User: The target is a bacterial IrrE N-terminal-like domain-containing protein. What is the site like where this 67-residue minibinder sits?

Target: MRGRDDLTAQIVAFLREIGLRVSLCALPEPTFLPGIAIEAGGLRVDPARLCHPGDLLHEAGHLAVMPPEDRRRQGARVSNDPAQEMMAIAWSWAALTHLGLAPAVVFHAGAYRGDAQWLIDTYSAGTFIALPMLQWVGMTADPARAEALGIAPYPHMRRWLRDTAGTPDDGAAA

Starting binder: RYLFELIFNNPDSFLKFFEKFFDYIVDNPNSYKFLKLIMKKIRKKDPKFYKEFLKVFKREMRKKRRR

Predicted structure:
């Protein structure tokens, strides 16, 4: 069984590897999520206050799926946009799969209440509503597109951070 | 975080998302299946929202058939 500190270290290393700024520091002020603050498109993490290390993957998912210029300006509160939330959920599932982590690391009752198990069951069965959105912005591919590109399909990610500003049909992802 | 709360509190934003990605969603069986699960929850909780959703669905399906 992996301890919370080991899990946090693994997640932080991954987030740094894909290009997100992650700083470990004390956060003595109250934060919206325990132990996490978003600042200028990066994450500040207080490991002593971080109850659920998977919350890092979810917040990173929001930063990852937004246009780069929006990401750089992102303050403490991500939007209430259900489309962005669905993209972040799908991104988080891909990250869990990549890291070999149990889905409950991200999809826990503290974050999703009664929806946590429903999300786990739905994604485990291969039902990925937000996959078209991640594909549209060039971050991954469904099975048909992945075959055409010669890559692995979702949950494999060809990019972990969206790199195009606002392009509706990112031609580079085709 | 609370996906269905976000959807029910932001129906116009959800419908704009659905309209924008309509072809991608209905052409992918897994995404369409997930959409149908969401539609079922919307119908149960907010029939007015469901009627607006169906209007968008029918309109976008007609446009897709013409493409």
């Amino acid at each position: 069984m992996r301890g919370r500190d080991d899990l946090t270290a693994q997640i932080v290393a991954f987030l740094r590897e894909i290009g997100l700024r992650v700083s470990l520091c004390a956060l003595p002020e109250p934060t919206f999520l325990p132990g996490i603050a978003i600042e200028a498109g990066g994450l500040r993490v207080d490991p002593a206050r971080l109850c659920h290390p998977g919350d890092l993957l979810h917040e990173a998912g929001h930063l990852a799926v937004m246009p780069p210029e929006d990401r750089r300006r992102q303050g403490a509160r991500v939007s209430n946009d259900p489309a962005q939330e669905m993209m972040a959920i799908a991104w988080s599932w891909a990250a869990l799969t990549h890291l070999g982590l149990a889905p409950a690391v991200v999809f826990h009752a503290g974050a999703y209440r009664g929806d946590a198990q429903w999300l786990i069951d739905t994604y485990s069965a291969g039902t990925f509503i937000a996959l078209p959105m991640l594909q549209w912005v060039g971050m991954t591919a469904d099975p048909a597109r992945a075959e055409a590109l010669g890559i692995a399909p979702y949950p494999h990610m060809r990019r972990w951070l969206r790199d195009t500003a606002g392009t509706p049909d990112d031609g580079a992802a085709a | 975080r609370y996906l269905f709360e976000l959807i029910f509190n932001n129906p116009d934003s959800f419908l704009k998302f659905f309209e924008k990605f309509f072809d991608y969603i209905v052409d992918n069986p897994n995404s369409y299946k997930f959409l149908k699960l969401i539609m079922k929850k919307i119908r149960k909780k907010d029939p007015k929202f469901y009627k607006e959703f169906l209007k968008v669905f029918k309109r976008e399906m007609r446009k897709k058939r013409r493409r």

Reply: The target offers nonpolar side chains, including M86, I89, W118, I129, M133 and W136, among charged ones such as D81, R113, D115 and D142. All structures and binding outcomes here are computed predictions, not measurements.

User: What does the first trial, L3->W/K33->R, do?

Reply: It is predicted to be harmful, so the starting design remains the current lead. Binder L3 rests against target M86 and I89, and binder K33 against target T127. The variant cannot be placed reliably. Tryptophan may be too bulky, but either mutation could be responsible.

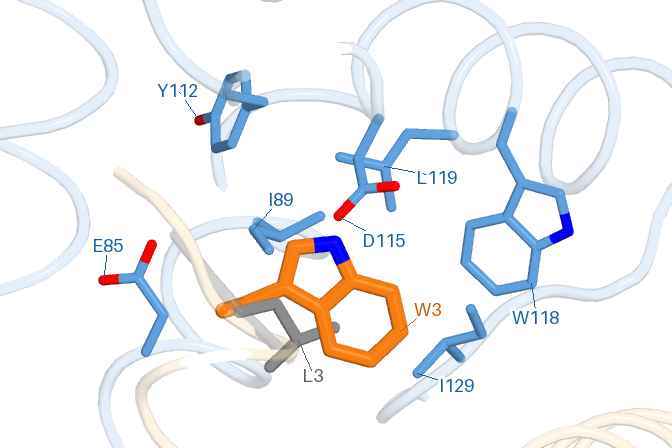
L3->W near target I89 and W118, with the old side chain gray, the new one orange and target residues blue. These views use one predicted model apiece and draw its polar contacts as dashes; the text counts only contacts that most of the models share.

User: And Y24->E/I38->F/K41->E?

Reply: This is expected to be a much stronger binder and becomes the current lead. Binder I38 only grazes target I129, whereas F38 packs against both I129 and W118. Binder E24 keeps the contact with target P132, and E41 reaches target W118, despite the like charge of nearby D115. Binder K45 gains a salt bridge to that aspartate. Better coverage of W118 plausibly helps, though no mutation is isolated.

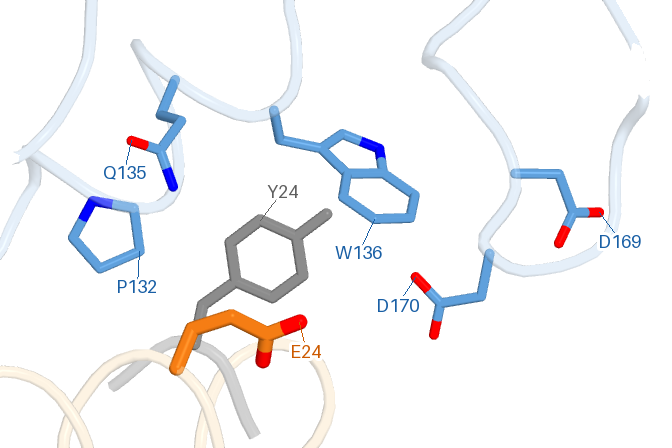
Y24->E beside target P132, Q135 and W136.

User: What about R1->S?

Reply: It is predicted to be very harmful and is dropped. Binder R1 lies against target F32, while serine merely brushes target E85, A111 and Y112. The short side chain probably lacks the reach needed here.

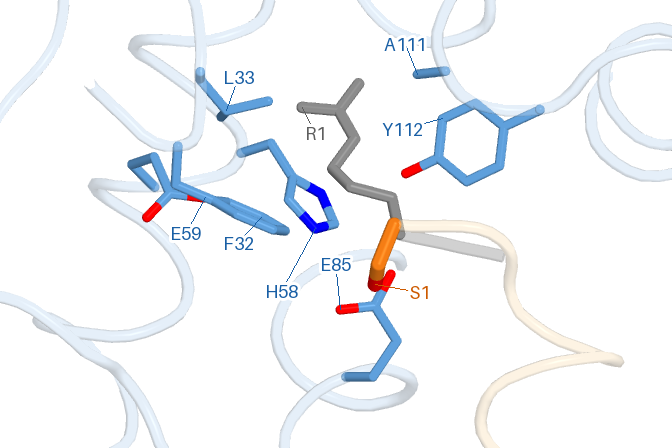
R1->S with target F32, E85, A111 and Y112.

User: How does S31->R/F34->H fare?

Reply: A weaker binder is expected, so the current lead stays. Binder position 31 trades a hydrogen bond to the target F128 backbone for a salt bridge with target D142. Binder F34 spreads across target W118, T122, Y123 and T127 through I129, but histidine keeps only T127. That lost packing may outweigh the new bridge.

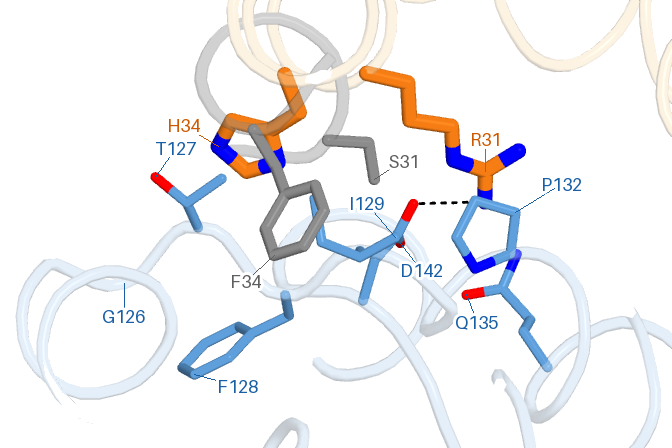
F34->H and S31->R near target T127, F128 and D142.

User: And F34->D alone?

Reply: That is predicted to be helpful and joins the current lead. Aspartate gives up most of the ring's packing, but still touches target T127 and hydrogen-bonds to the target F128 backbone. Binder F38 also reaches target M86. A well-placed polar bond apparently can replace broad packing here.

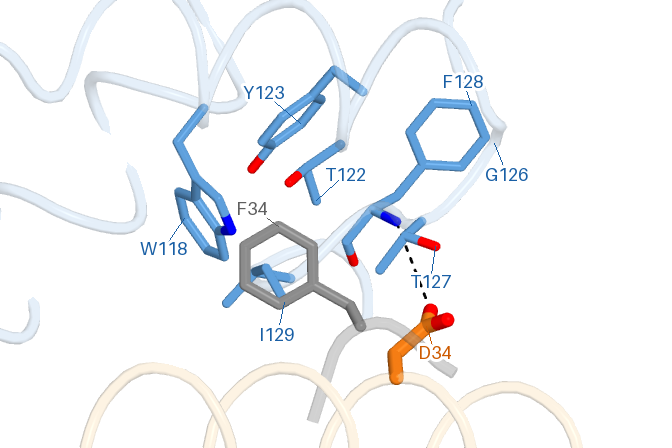
F34->D with target W118, T127, F128 and I129.

User: What happens with L6->T/F17->Y/S31->R?

Reply: The set is predicted to be harmless but no improvement, and is not kept. Binder L6 touches target N80, D81, P82 and E85, while threonine retains only P82. Binder Y17 loses target M133, and R31 again pairs with target D142. Gains and losses may cancel.

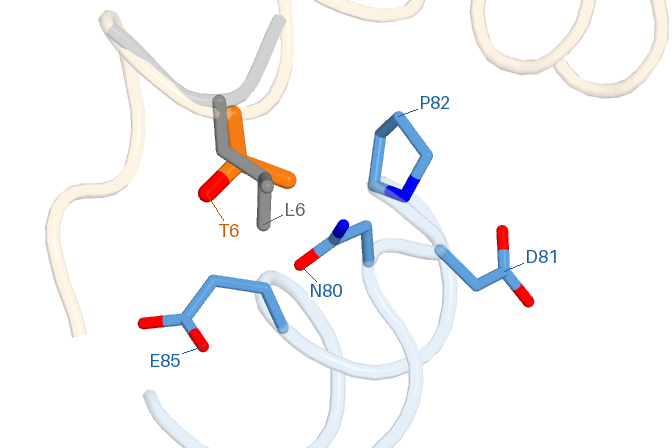
L6->T beside target N80, D81, P82 and E85.

User: And F14->L/N28->H?

Reply: This is expected to be a much weaker binder and is set aside. At binder position 14, leucine keeps target M86 but loses P82, while H28 lacks asparagine's hydrogen bond to target D142. The binder shifts, breaking its E5 salt bridge to target R113, so the original residues may help hold it in position.

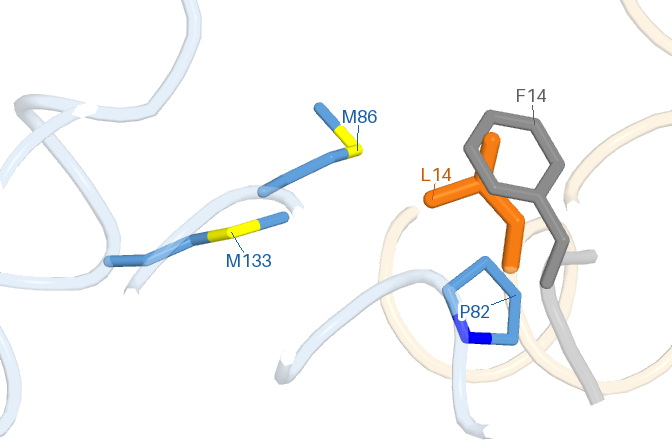
F14->L with target P82, M86 and M133.

User: What does Y2->G/E52->R do?

Reply: The pair is predicted to be helpful, and both carry forward. Glycine largely surrenders tyrosine's packing on target Y112 and R113, and binder R1 loses contacts too. However, the backbone of binder L3 and F4 now hydrogen-bonds to target D115. Glycine's flexibility may let the start of the helix settle against that carboxylate. Binder position 52 makes no lasting target contact before or after.

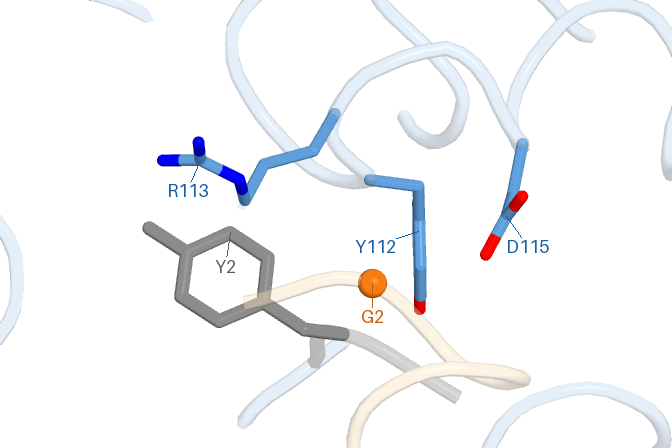
Y2->G near target Y112, R113 and D115.

User: How about L3->Q/S31->P/D34->N?

Reply: Much weaker binding is expected, leaving the current lead unchanged. Binder Q3 still touches target I89 and adds M86, but the pose moves and its backbone bond to target D115 disappears. Binder N34 loses the bond to target F128, and P31 loses serine's faint touch on target P132. Proline may also distort its helix.

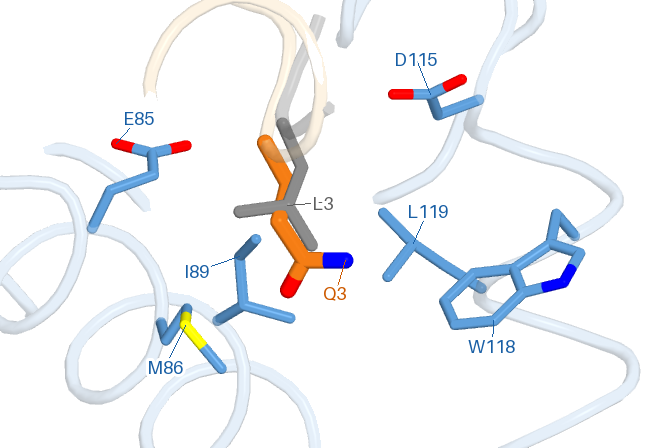
L3->Q with target M86, I89 and D115.

User: And F17->M/L37->I?

Reply: This is expected to be a stronger binder and becomes the current lead. Binder M17 keeps target A83 and M133 and adds M86, perhaps because a flexible chain fits between the methionines better than a ring. Binder I37 touches target T127 as leucine does. Binder S13 and E24 gain hydrogen bonds to target D81 and Q135, respectively.

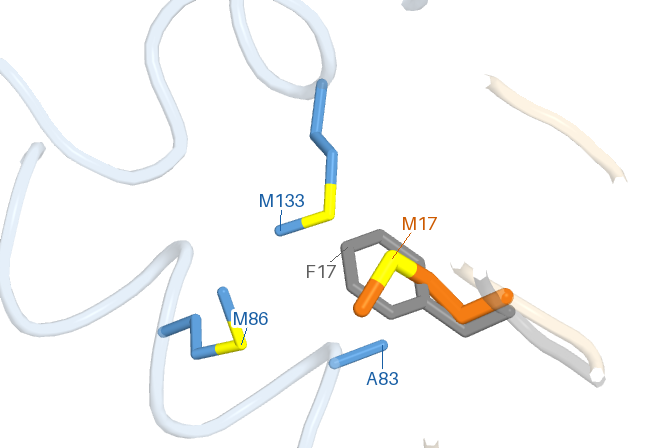
F17->M among target A83, M86 and M133.

User: What comes of F4->M/D34->L?

Reply: It is predicted to be very harmful and is discarded. Binder F4 packs against target D115 and W118 and bonds to D115 through its backbone, whereas methionine hardly reaches D115. Binder L34 finds target I129, but its side chain cannot hydrogen-bond to target F128. Both losses could matter.

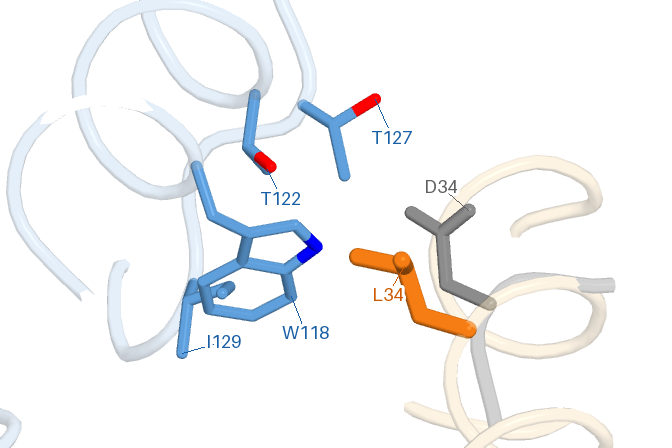
D34->L near target T127 and I129, with the old binder laid onto the new pose.

User: And M17->S/N28->L/I37->V?

Reply: Predicted binding is about unchanged, so the current lead stays. Binder S17 loses methionine's packing, L28 touches target D142 instead of hydrogen-bonding to it, and V37 keeps target T127. The contacts do not explain why these losses are tolerated.

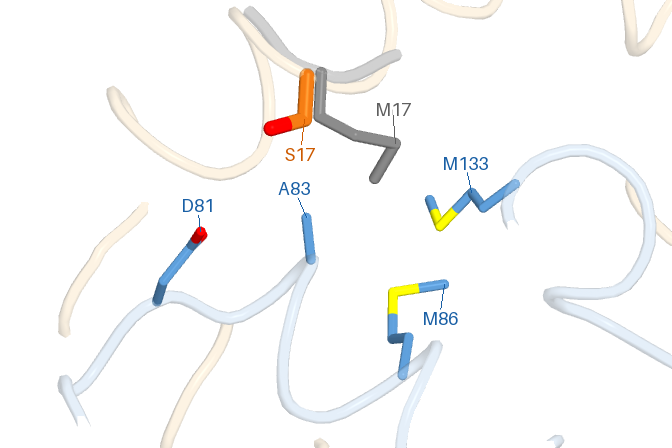
M17->S with target D81, A83, M86 and M133.

User: What about F4->Y/L6->N/I37->Q?

Reply: A much weaker binder is expected, and it is not kept. In the current lead, binder F4, L6 and I37 cover target W118, P82 and T127, respectively. Making them all more polar may undermine that packing, but the variant has no dependable pose to inspect.

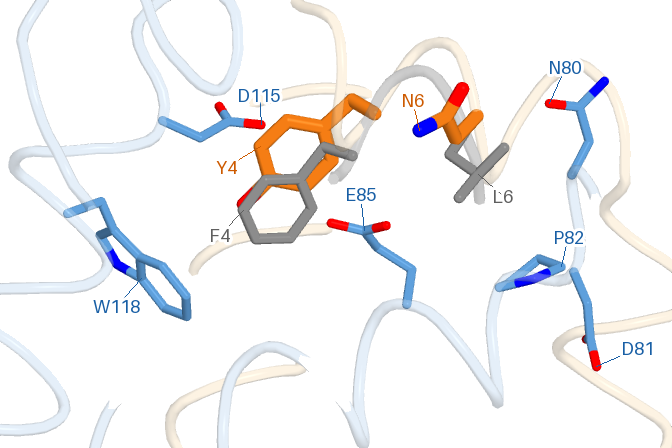
F4->Y and L6->N near target P82, D115 and W118, with the variant laid onto the earlier pose.

User: And K20->M/N28->K?

Reply: These are predicted to be very harmful and are dropped. Binder K20 lies against target W136, a contact methionine does not maintain. Binder K28 turns the hydrogen bond with target D142 into a salt bridge. Lysine's affinity for aromatic rings may matter at position 20, though the pair leaves the cause open.

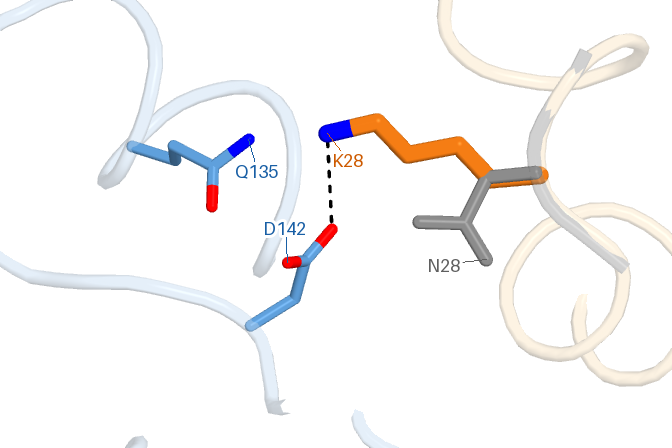
N28->K beside target Q135 and D142.

User: How does L6->F/D34->E/E41->R turn out?

Reply: It is expected to bind much more weakly, so the current lead holds. Binder L6 sits against target P82, D34 bonds to target F128, and E41 bonds to target W118. Larger side chains and a reversed charge could upset these fits, but the variant's placement is too uncertain to tell.

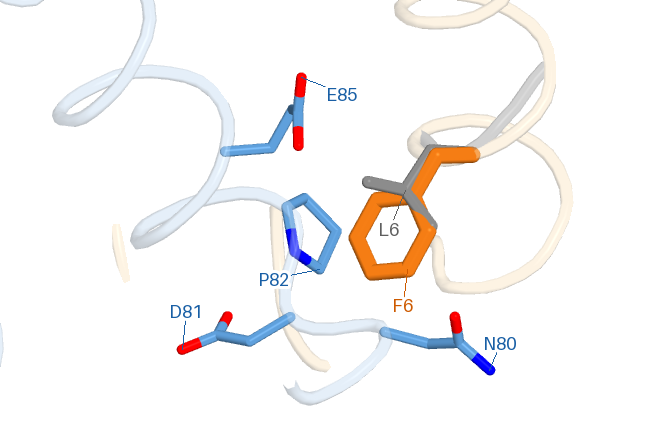
L6->F near target N80, P82 and E85, with the variant laid onto the earlier pose.

User: And F4->M/S13->T/D34->N?

Reply: This trial is predicted to be very harmful, and nothing carries forward. It alters binder residues that hydrogen-bond to target D115, D81 and F128, respectively. No reliable pose emerges, so the new contacts are unknown.

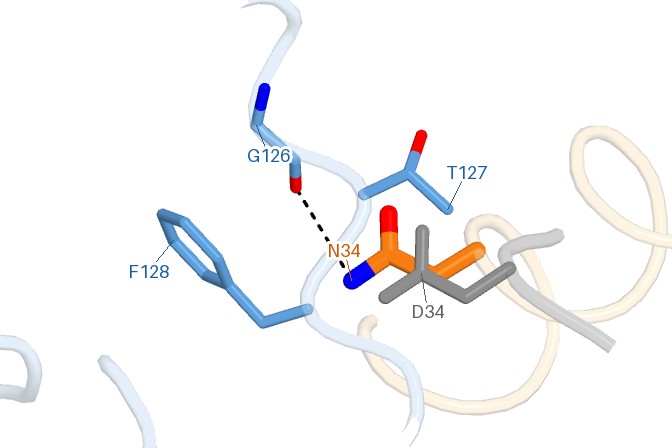
D34->N with target G126, T127 and F128.

User: What does L3->K/E41->M do?

Reply: A much weaker binder is expected, and the current lead stands. Binder K3 leaves target I89 and D115 for a salt bridge with target E59 and contacts around target A111. Binder M41 still touches target W118 but loses the hydrogen bond. Binder F4 and E5 lose their bonds to target D115 and R113, suggesting that lysine draws the helix's start out of place.

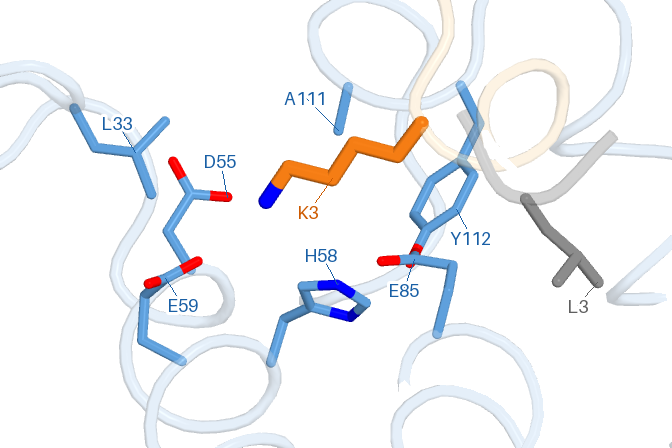
L3->K near target E59, A111 and Y112, with the old binder laid onto the new pose.

User: Which design is best overall?

Reply: The current lead, carrying Y2->G/F17->M/Y24->E/F34->D/L37->I/I38->F/K41->E/E52->R, is expected to be a much stronger binder than the start, and its interface is modelled with confidence.

Its sequence: RGLFELIFNNPDSFLKMFEKFFDEIVDNPNSYKDLKIFMKEIRKKDPKFYKRFLKVFKREMRKKRRR

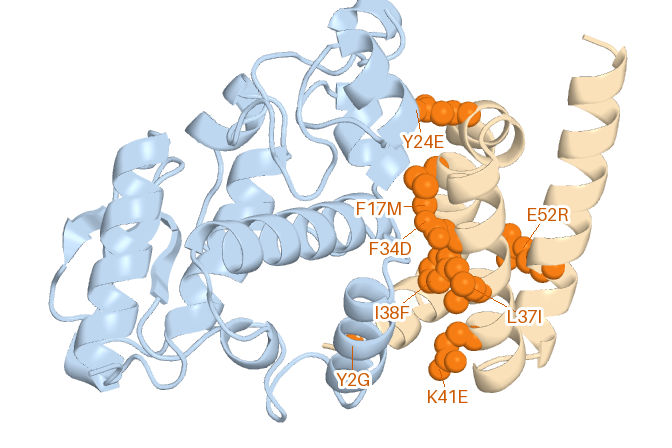
The final complex, with the target pale blue, the binder pale orange and side chains that differ from the start as orange spheres.

User: What does this target want from a binder?

Reply: The predictions favor nonpolar packing framed by hydrogen bonds. Binder L3 covers target I89, binder F4 and F38 meet target W118, and binder L6, F14, M17 and F21 span target P82, M86, M133 and W136, with binder K20 also on that tryptophan.

Around this core, they favor glycine at binder position 2, with the following backbone bonded to target D115, and aspartate at 34 for the target F128 backbone. Binder E5, S13, E24, N28 and E41 supply polar partners for target R113, D81, Q135, D142 and W118, respectively. Binder positions 17 and 37 tolerate some variety.

The predictions disfavor replacing binder L3, F4 or D34, or changing F14 or K20 together with N28, though all that evidence comes from combined mutations. Shortening binder R1 to serine is disfavored on its own, at least while Y2 is present. A new salt bridge does not improve predicted binding by default, especially when existing packing or backbone bonds are lost with it.